# A nanobody against a Xanthocytophaga thioredoxin family protein

The nanobody covered a surface built from two short helical stretches, neighbouring strands and their connecting loops, where hydrophobic side chains lay among charged and polar ones. The target was a thioredoxin family protein from Xanthocytophaga, possibly a single domain of it. All structures and outcomes here were predicted computationally, and none was tested by experiment.

Target sequence: MKKISELDFSNEVIQTDGLQIVHFYNPYSSHSNDTDMILEELYKTHNDVNFFKINLLHCGMLCDRYGISLPCVLVFENGVLQDLLQDVITKDTLVTKLTSLLSSN

Starting nanobody: EVQLQASGGGFVQPGGSLRLSCAASGSTRRFFAMGWFRQAPGKEREFVSAIISLNGVRSYYADSVKGRFTISRDNSKNTVYLQMNSLRAEDTATYYCAPGGPENLKRAERYWGQGTQVTVSS

This is the structural model for those sequences.
């Protein structure tokens, strides 16, 4: 997965077509590490989806803008925020979300 | 693609007020972020205001409208409003709404409908 800063967010996530998955991670959280491992697995099998991670401790403007205080995953489609996943994030939850978004007409 | 319909424009004198509305046509899709944009003839597109309803409600304004315009949202009707007070001649433009915040300025036109004309003149 590509690590980006909040300065890269507009160009990498908002100005990009298709599906973008953005993990706001806490490097000191085992929950973030578990989520990261799941997303790395999905990254290897979904080459039509863009996966990013942003350090939650270094994203003050974005965290304030989106009200983020805990690790989470934001889902963007064509620059538009489609979903927020937080708390317990499982592989099945993410696969279900991706399948729905990729197959919607 | 979903088109967003802006309405509520009109003619008003300087110092007057208008309230614009934005609703998604043909869809029950909810957007977490909604923005207002404007363009006057021969001018570049301009961000006006945005509201983000994700973990709480947050509002953003271009410097040129801060203190005069107020964005709000009625989630029960999936409708976003722009209350425009103390209007000035330079606010004259066609106003559009689109999903997203200030970063979406370049791509906002993908969602624009016809817009709504606001004319501020004596």
């Amino acid at each position: 997965m590509k690590k980006i800063s909040e300065l890269d967010f507009s160009n990498e996530v908002i100005q990009t077509d298709g599906l973008q998955i953005v993990h706001f991670y806490n490097p000191y959280s085992s929950h973030s590490n578990d989520t990261d491992m799941i997303l790395e697995e999905l990254y290897k099998t979904h080459n039509d989806v863009n996966f990013f991670k942003i350090n939650l401790l270094h994203c003050g403007m974005l965290c304030d803008r989106y009200g983020i205080s805990l690790p989470c995953v934001l889902v963007f489609e064509n620059g538009v925020l489609q979903d927020l996943l937080q708390d317990v994030i499982t592989k099945d939850t993410l696969v279900t979300k991706l399948t729905s978004l990729l197959s919607s007409n | 693609e979903v088109q967003l319909q802006a309405s509520g424009g009109g003619f008003v004198q300087p110092g007057g007020s208008l309230r614009l509305s934005c609703a998604a046509s043909g869809s029950t899709r909810r957007f977490f972020a909604m923005g207002w944009f404007r363009q006057a003839p021969g001018k570049e597109r301009e961000f006006v205001s945005a509201i983000i309803s994700l973990n709480g409600v947050r509002s953003y304004y271009a410097d040129s409208v801060k203190g005069r315009f107020t964005i709000s949202r009625d989630n029960s009707k999936n409708t976003v409003y722009l209350q425009m007070n103390s209007l000035r001649a330079e606010d004259t433009a066609t106003y559009y709404c689109a999903p997203g915040g200030p970063e979406n300025l370049k791509r906002a036109e993908r969602y624009w409908g016809q817009g709504t004309q606001v004319t501020v003149s004596s």

Residues were numbered sequentially along each chain, without an antibody numbering scheme. Each variant was made from, and compared with, the working design, meaning the best one so far.

## Contacts across the three CDRs

Given R29Y and I52L, the model expected greatly diminished binding. In CDR1, Arg29 had formed a salt bridge with target Glu77 and a hydrogen bond to target Gln82, while Ile52 in CDR2 had rested against target Arg65 and Tyr66. Tyrosine removed the charge and leucine moved the branch point, but no reliable pose emerged to show which mattered.

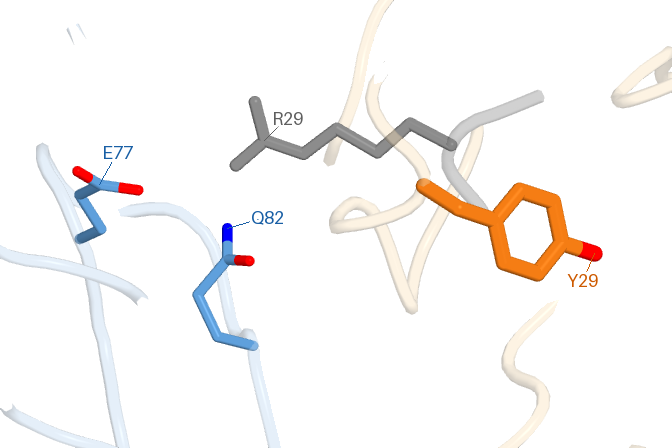
R29Y near target Glu77 and Gln82, with the old side chain gray, the new one orange and target residues blue. These views use one predicted model apiece and draw its polar contacts as dashes; the text counts only contacts that most of the models share.

L105W rendered the binder less sticky toward the target in the prediction. Leu105 in CDR3 had made no consistent contact and the variant's placement was uncertain, so the contacts did not explain the loss.

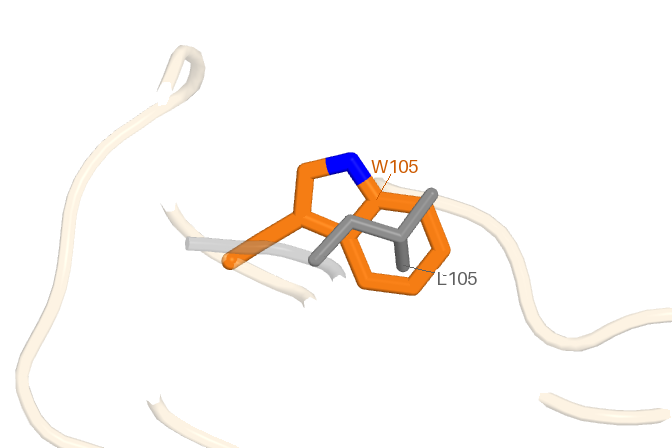
L105W laid onto the earlier pose, with no target residue close enough to draw.

For L54R with Y111P, predicted affinity was far lower. Leu54 in CDR2 had lain against target Tyr66, Leu81 and Leu84, and Tyr111 in CDR3 against target Val80. The variant did not dock convincingly. A charge on that hydrophobic patch or a proline constraining the loop could have been responsible.

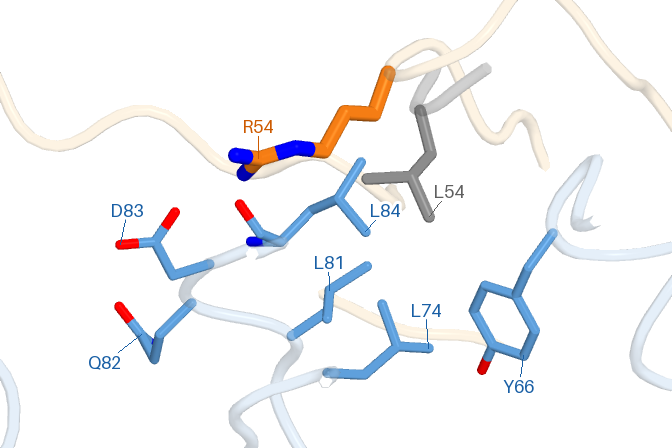
L54R laid onto the earlier pose, near target Tyr66, Leu81 and Leu84.

The R58Y and N104T variant had much weaker computed binding than the working design. Arg58 in CDR2 had lain along target Asp64 and Arg65, hydrogen bonding to the Asp64 backbone. Asn104 in CDR3 had met target Ile14 and bonded to the target's Gly79 backbone. Either bond might have been missed, but no dependable pose was found.

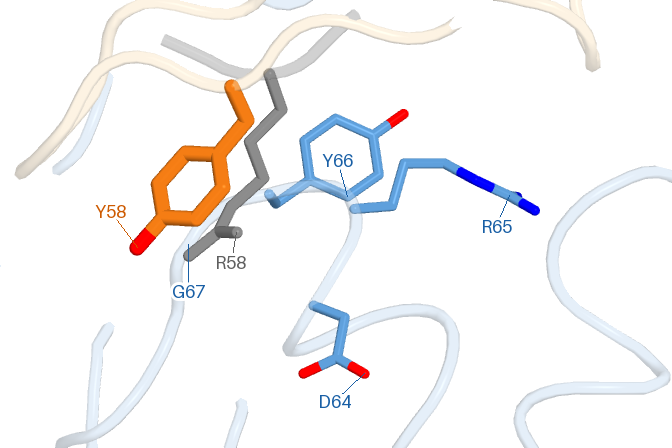
R58Y beside target Asp64, Arg65 and Tyr66.

R110V greatly weakened the predicted interaction and left the binder's position unresolved. Arg110 in CDR3 had formed a salt bridge with target Asp17, which a short, uncharged valine could not reproduce.

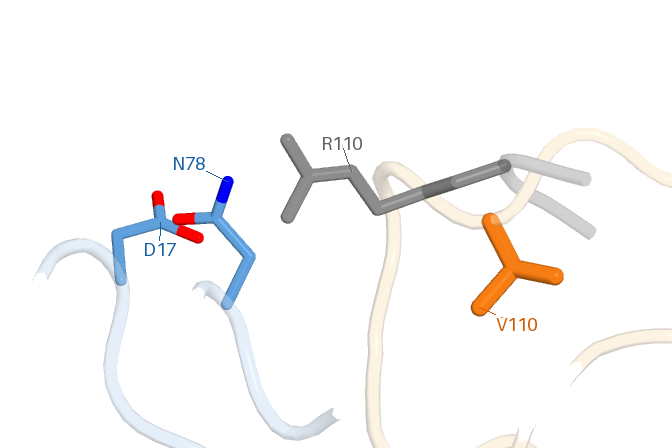
R110V laid onto the earlier pose, near target Asp17 and Asn78.

## The hydrophobic surface under CDR2 and CDR3

The binder carrying P99Y fell far short of the working design in modelled binding. Pro99 in CDR3 had sat against target Val80. No convincing complex formed, perhaps because the aromatic ring crowded that spot or the loop needed proline's rigidity.

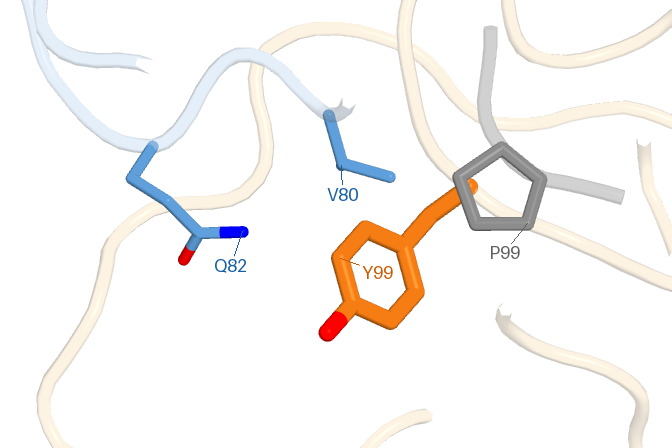
P99Y near target Val80 and Gln82.

Given N55M and P99F, the model expected sharply diminished binding. Asn55 in CDR2 had touched target Gly67 and hydrogen bonded to its backbone, and Pro99 had met target Val80. The pose was again uncertain. This fitted a poor tolerance for aromatics at 99, although methionine's share was unknown.

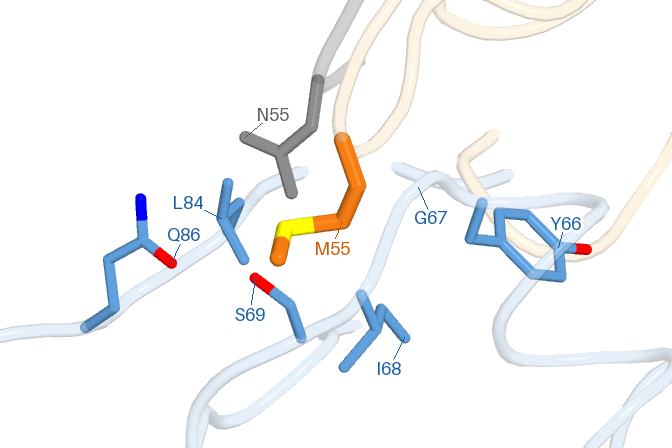
N55M laid onto the earlier pose, near target Gly67, Ile68 and Leu84.

E103F made the binder far less sticky in the prediction, with no trustworthy pose. Glu103 in CDR3 had lain against target Ser10, Ile14 and Arg65, forming a salt bridge with Arg65 and a backbone hydrogen bond to target Gln15. A bulky nonpolar ring probably suited this largely polar site poorly.

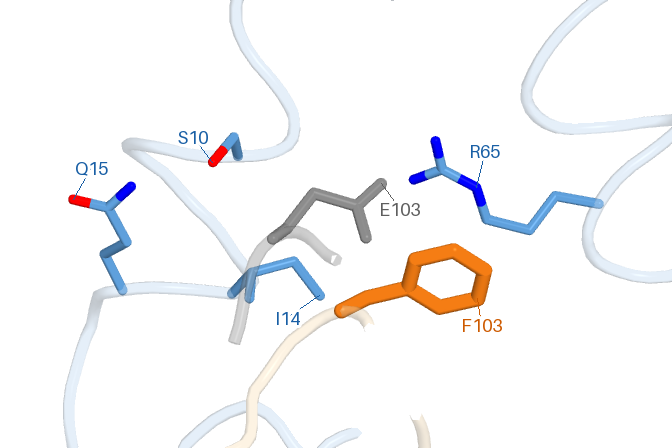
E103F among target Ser10, Ile14, Gln15 and Arg65.

For N55F with N104L, predicted affinity was higher. Asn55 had reached only target Gly67, whereas Phe55 spread across target Gly67, Ile68, Cys72, Leu84 and Gln86. Leu104 gave up the hydrogen bond to target Gly79 and only grazed it and Ile14. Binder Arg29 lost its salt bridge, and binder Arg58 its contact with target Arg65. The ring's wider hydrophobic coverage was a plausible cause, though the mutations came together. Both entered the working design.

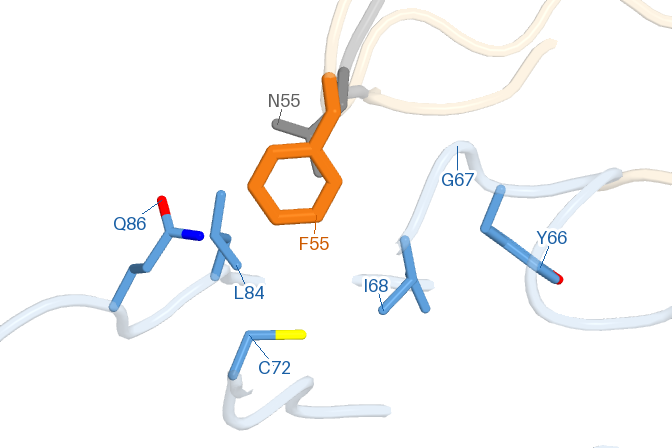
N55F near target Gly67, Ile68, Cys72, Leu84 and Gln86.

The L54A variant had stronger computed binding and was carried forward. Leu54 had by then touched target Tyr66, Leu74, Leu81 and Leu84, while alanine kept only Tyr66. However, binder Phe55 gained a backbone-to-backbone hydrogen bond with that tyrosine, and binder Arg29 regained target Glu77 and traded Gln82 for the target's Ser104. Binder Arg58 and Pro102 lost contact with target Gly67 and Arg65, respectively. The smaller side chain may have let its aromatic neighbour settle better.

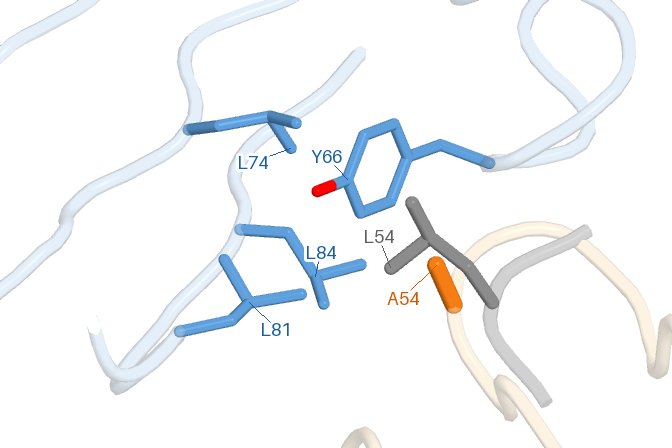
L54A near target Tyr66, Leu74, Leu81 and Leu84.

Together, E103F and R107G severely weakened the predicted interaction, leaving no reliable pose. Glu103 had paired with target Arg65. Arg107 in CDR3 had formed a salt bridge with target Asp17 and bonded to the backbone of target Ile14, Thr16 and Asn78. Since E103F had already been damaging alone, little could be inferred about the glycine.

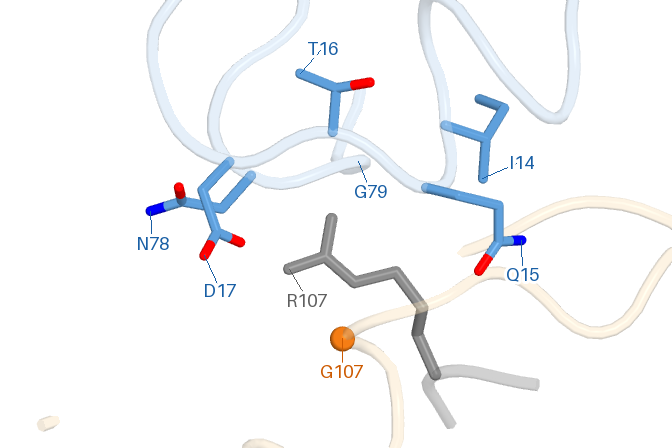
R107G laid onto the earlier pose, near target Ile14, Thr16, Asp17 and Asn78.

The binder carrying the reversion F55N badly underperformed the working design in modelled binding. Asparagine kept the backbone bond to target Tyr66 and restored the bond to target Gly67, but lost the ring's contacts with target Ile68, Cys72, Leu74, Leu84 and Gln86. Binder Phe32 also let go of target Leu84, and binder Arg29 of target Ser104. This isolated position 55 and suggested that covering the hydrophobic patch was worth more than the extra hydrogen bond.

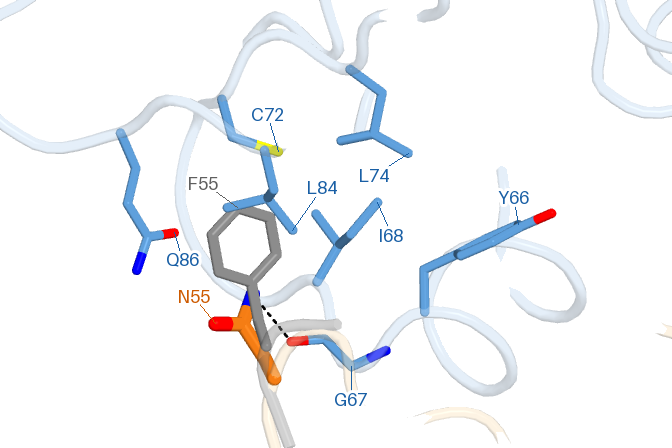
F55N near target Tyr66, Gly67, Ile68, Cys72, Leu74 and Leu84.

## Charged contacts around the interface

Given R29M, the model expected essentially unaltered binding. Methionine lay against target Gln82, replacing arginine's salt bridge to target Glu77 and hydrogen bond to target Ser104. Binder Pro102 regained target Arg65, while binder Arg58 lost a salt bridge to target Asp64 and binder Arg107 its bond to target Asn78. The charge at 29 appeared dispensable, but the working design kept arginine.

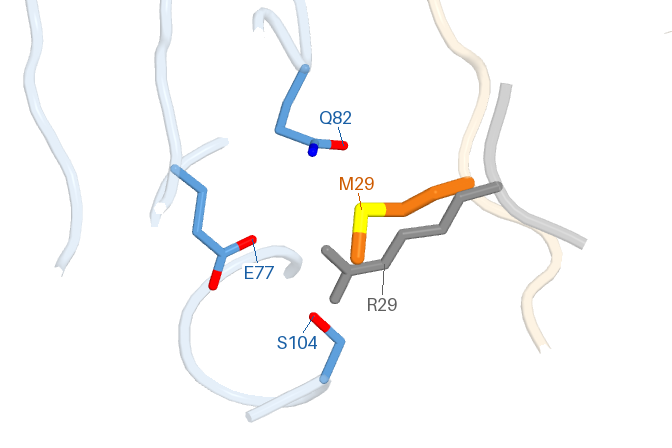
R29M near target Glu77, Gln82 and Ser104.

R107N with Y111H left the binder much less sticky in the prediction. Arg107 had held its salt bridge and backbone bonds, and Tyr111 had covered target Val80 and bonded to the target's Asn78 backbone. Both replacements were shorter and might have fallen out of reach, but the uncertain pose left this open.

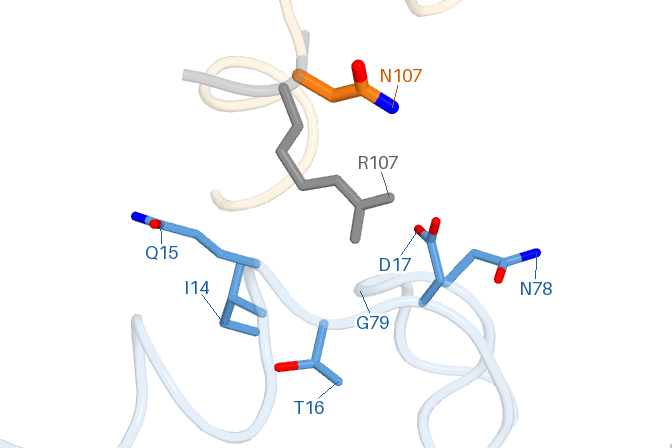
R107N near target Ile14, Thr16, Asp17 and Asn78.

For R58G with E103L, predicted affinity was much lower, and no pose was credible. Arg58 had paired with target Asp64 and Glu103 with target Arg65. The mutations removed both charges facing this helix and again put a nonpolar residue at 103, though their effects could not be separated.

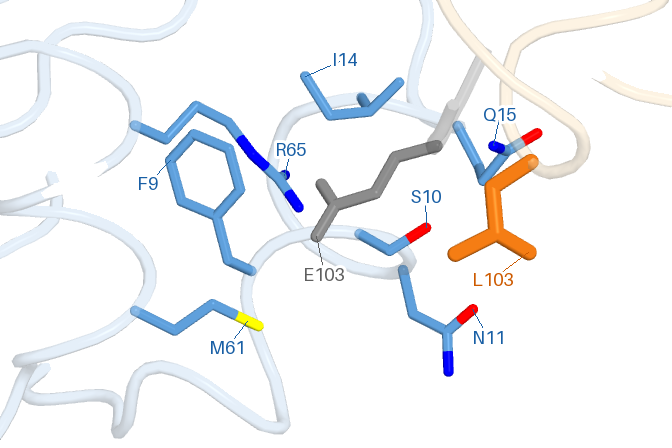
E103L laid onto the earlier pose, near target Ser10, Ile14, Gln15 and Arg65.

The F55N and R107Y variant had far weaker computed binding and no settled pose. It gave up the Phe55 ring on the target's hydrophobic patch and the Arg107 charge facing target Asp17. The reversion alone had been costly, so the tyrosine's effect remained unclear.

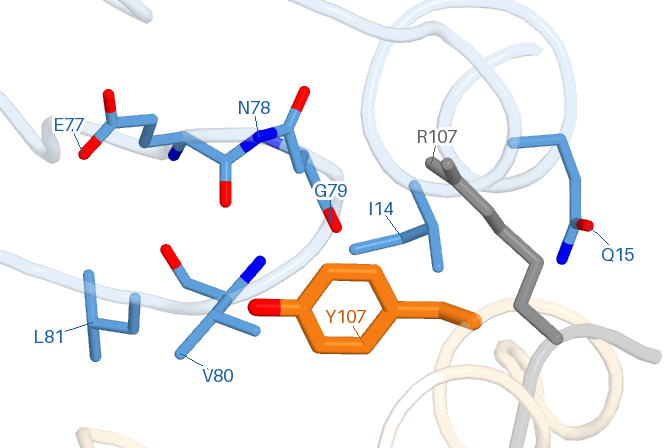
R107Y laid onto the earlier pose, near target Ile14, Gln15 and Asn78.

## CDR3 along the target's Ile14 and Gly79

P102V with R107G strengthened the predicted interaction, and both joined the working design. Pro102 had lacked a lasting contact, and valine only brushed target Arg65. Gly107 kept none of arginine's contacts. Binder Glu103 exchanged its salt bridge and backbone bond for hydrogen bonds to target Ser10 and Gln15, binder Ala54 reached target Leu84, and binder Tyr111 lost its bond to target Asn78. A more flexible CDR3 may have reseated itself, but neither mutation could be credited alone.

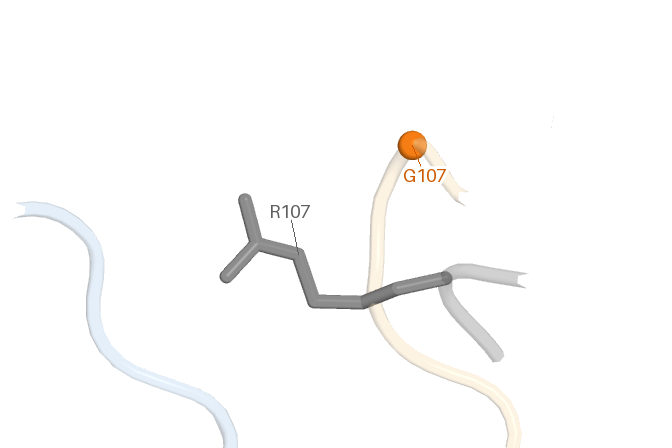
R107G with the old binder laid onto the new pose and no target residue close enough to draw.

The binder carrying G100A and R110L fell well behind in modelled binding and could not be placed reliably. Gly100 had only skimmed target Gly79, and Arg110 target Asp17 and Asn78. Such faint contacts did not explain so large a loss, which may have involved the loop's shape.

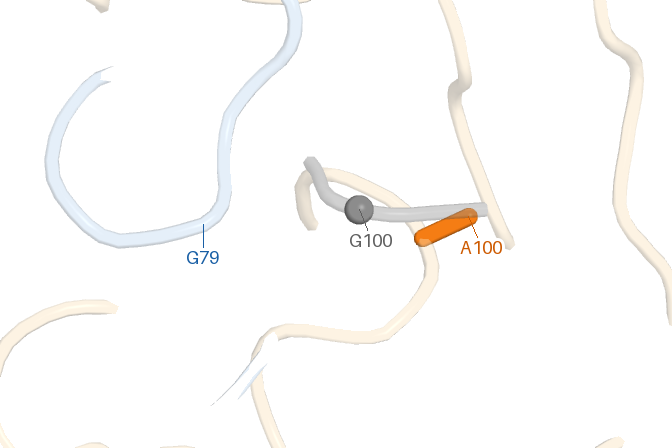
G100A laid onto the earlier pose, near target Gly79.

Given L105W on this working design, the model expected about the same binding. Leu105 now lay against target Ile14 and Gly79. Tryptophan kept those contacts and added a hydrogen bond to the target's Asn78 backbone, while binder Lys106 lost its backbone bond to target Gln15. The two changes may have offset each other, and leucine stayed. The contrast with the earlier L105W variant suggested that tolerance depended on the surrounding loops.

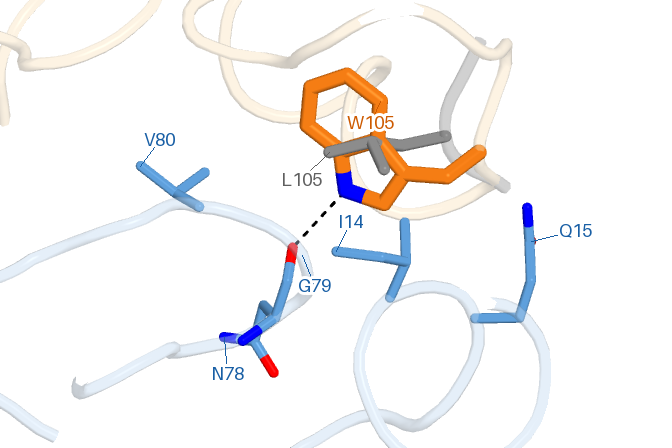
L105W near target Ile14, Asn78 and Gly79.

## What the target wanted from a binder

The best design overall carried L54A, N55F, P102V, N104L and R107G. It was predicted to bind far better than the starting nanobody, with moderate confidence in the interface.

Final nanobody: EVQLQASGGGFVQPGGSLRLSCAASGSTRRFFAMGWFRQAPGKEREFVSAIISAFGVRSYYADSVKGRFTISRDNSKNTVYLQMNSLRAEDTATYYCAPGGVELLKGAERYWGQGTQVTVSS

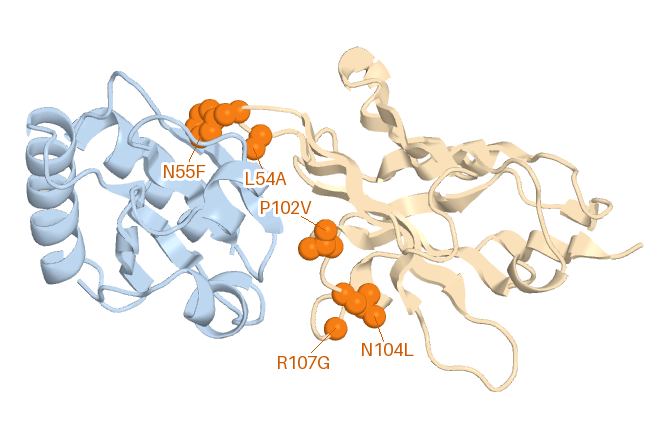
The final complex, with the target pale blue, the binder pale orange and side chains that differ from the start as orange spheres.

The predictions most clearly favored an aromatic ring at binder position 55, covering target Ile68, Cys72, Leu74 and Leu84, with a small alanine beside it at 54. Binder Phe31 and Pro99 met target Val80, and binder Phe32 covered target Leu81 through Leu84. Binder Ile52, Arg58 and Tyr60 lined the target helix from Asp64 to Tyr66, though none was tested alone.

In CDR3, the predictions favored glutamate at 103, facing target Ser10 and Gln15, and accepted leucine or tryptophan at 105 in the final loop. Individual salt bridges were not always needed: methionine served as well at 29, and Gly107 was favored alongside Val102. The changes to avoid were asparagine in place of Phe55, aromatics at 99, nonpolar residues at 103 and probably aliphatic replacements for Arg110.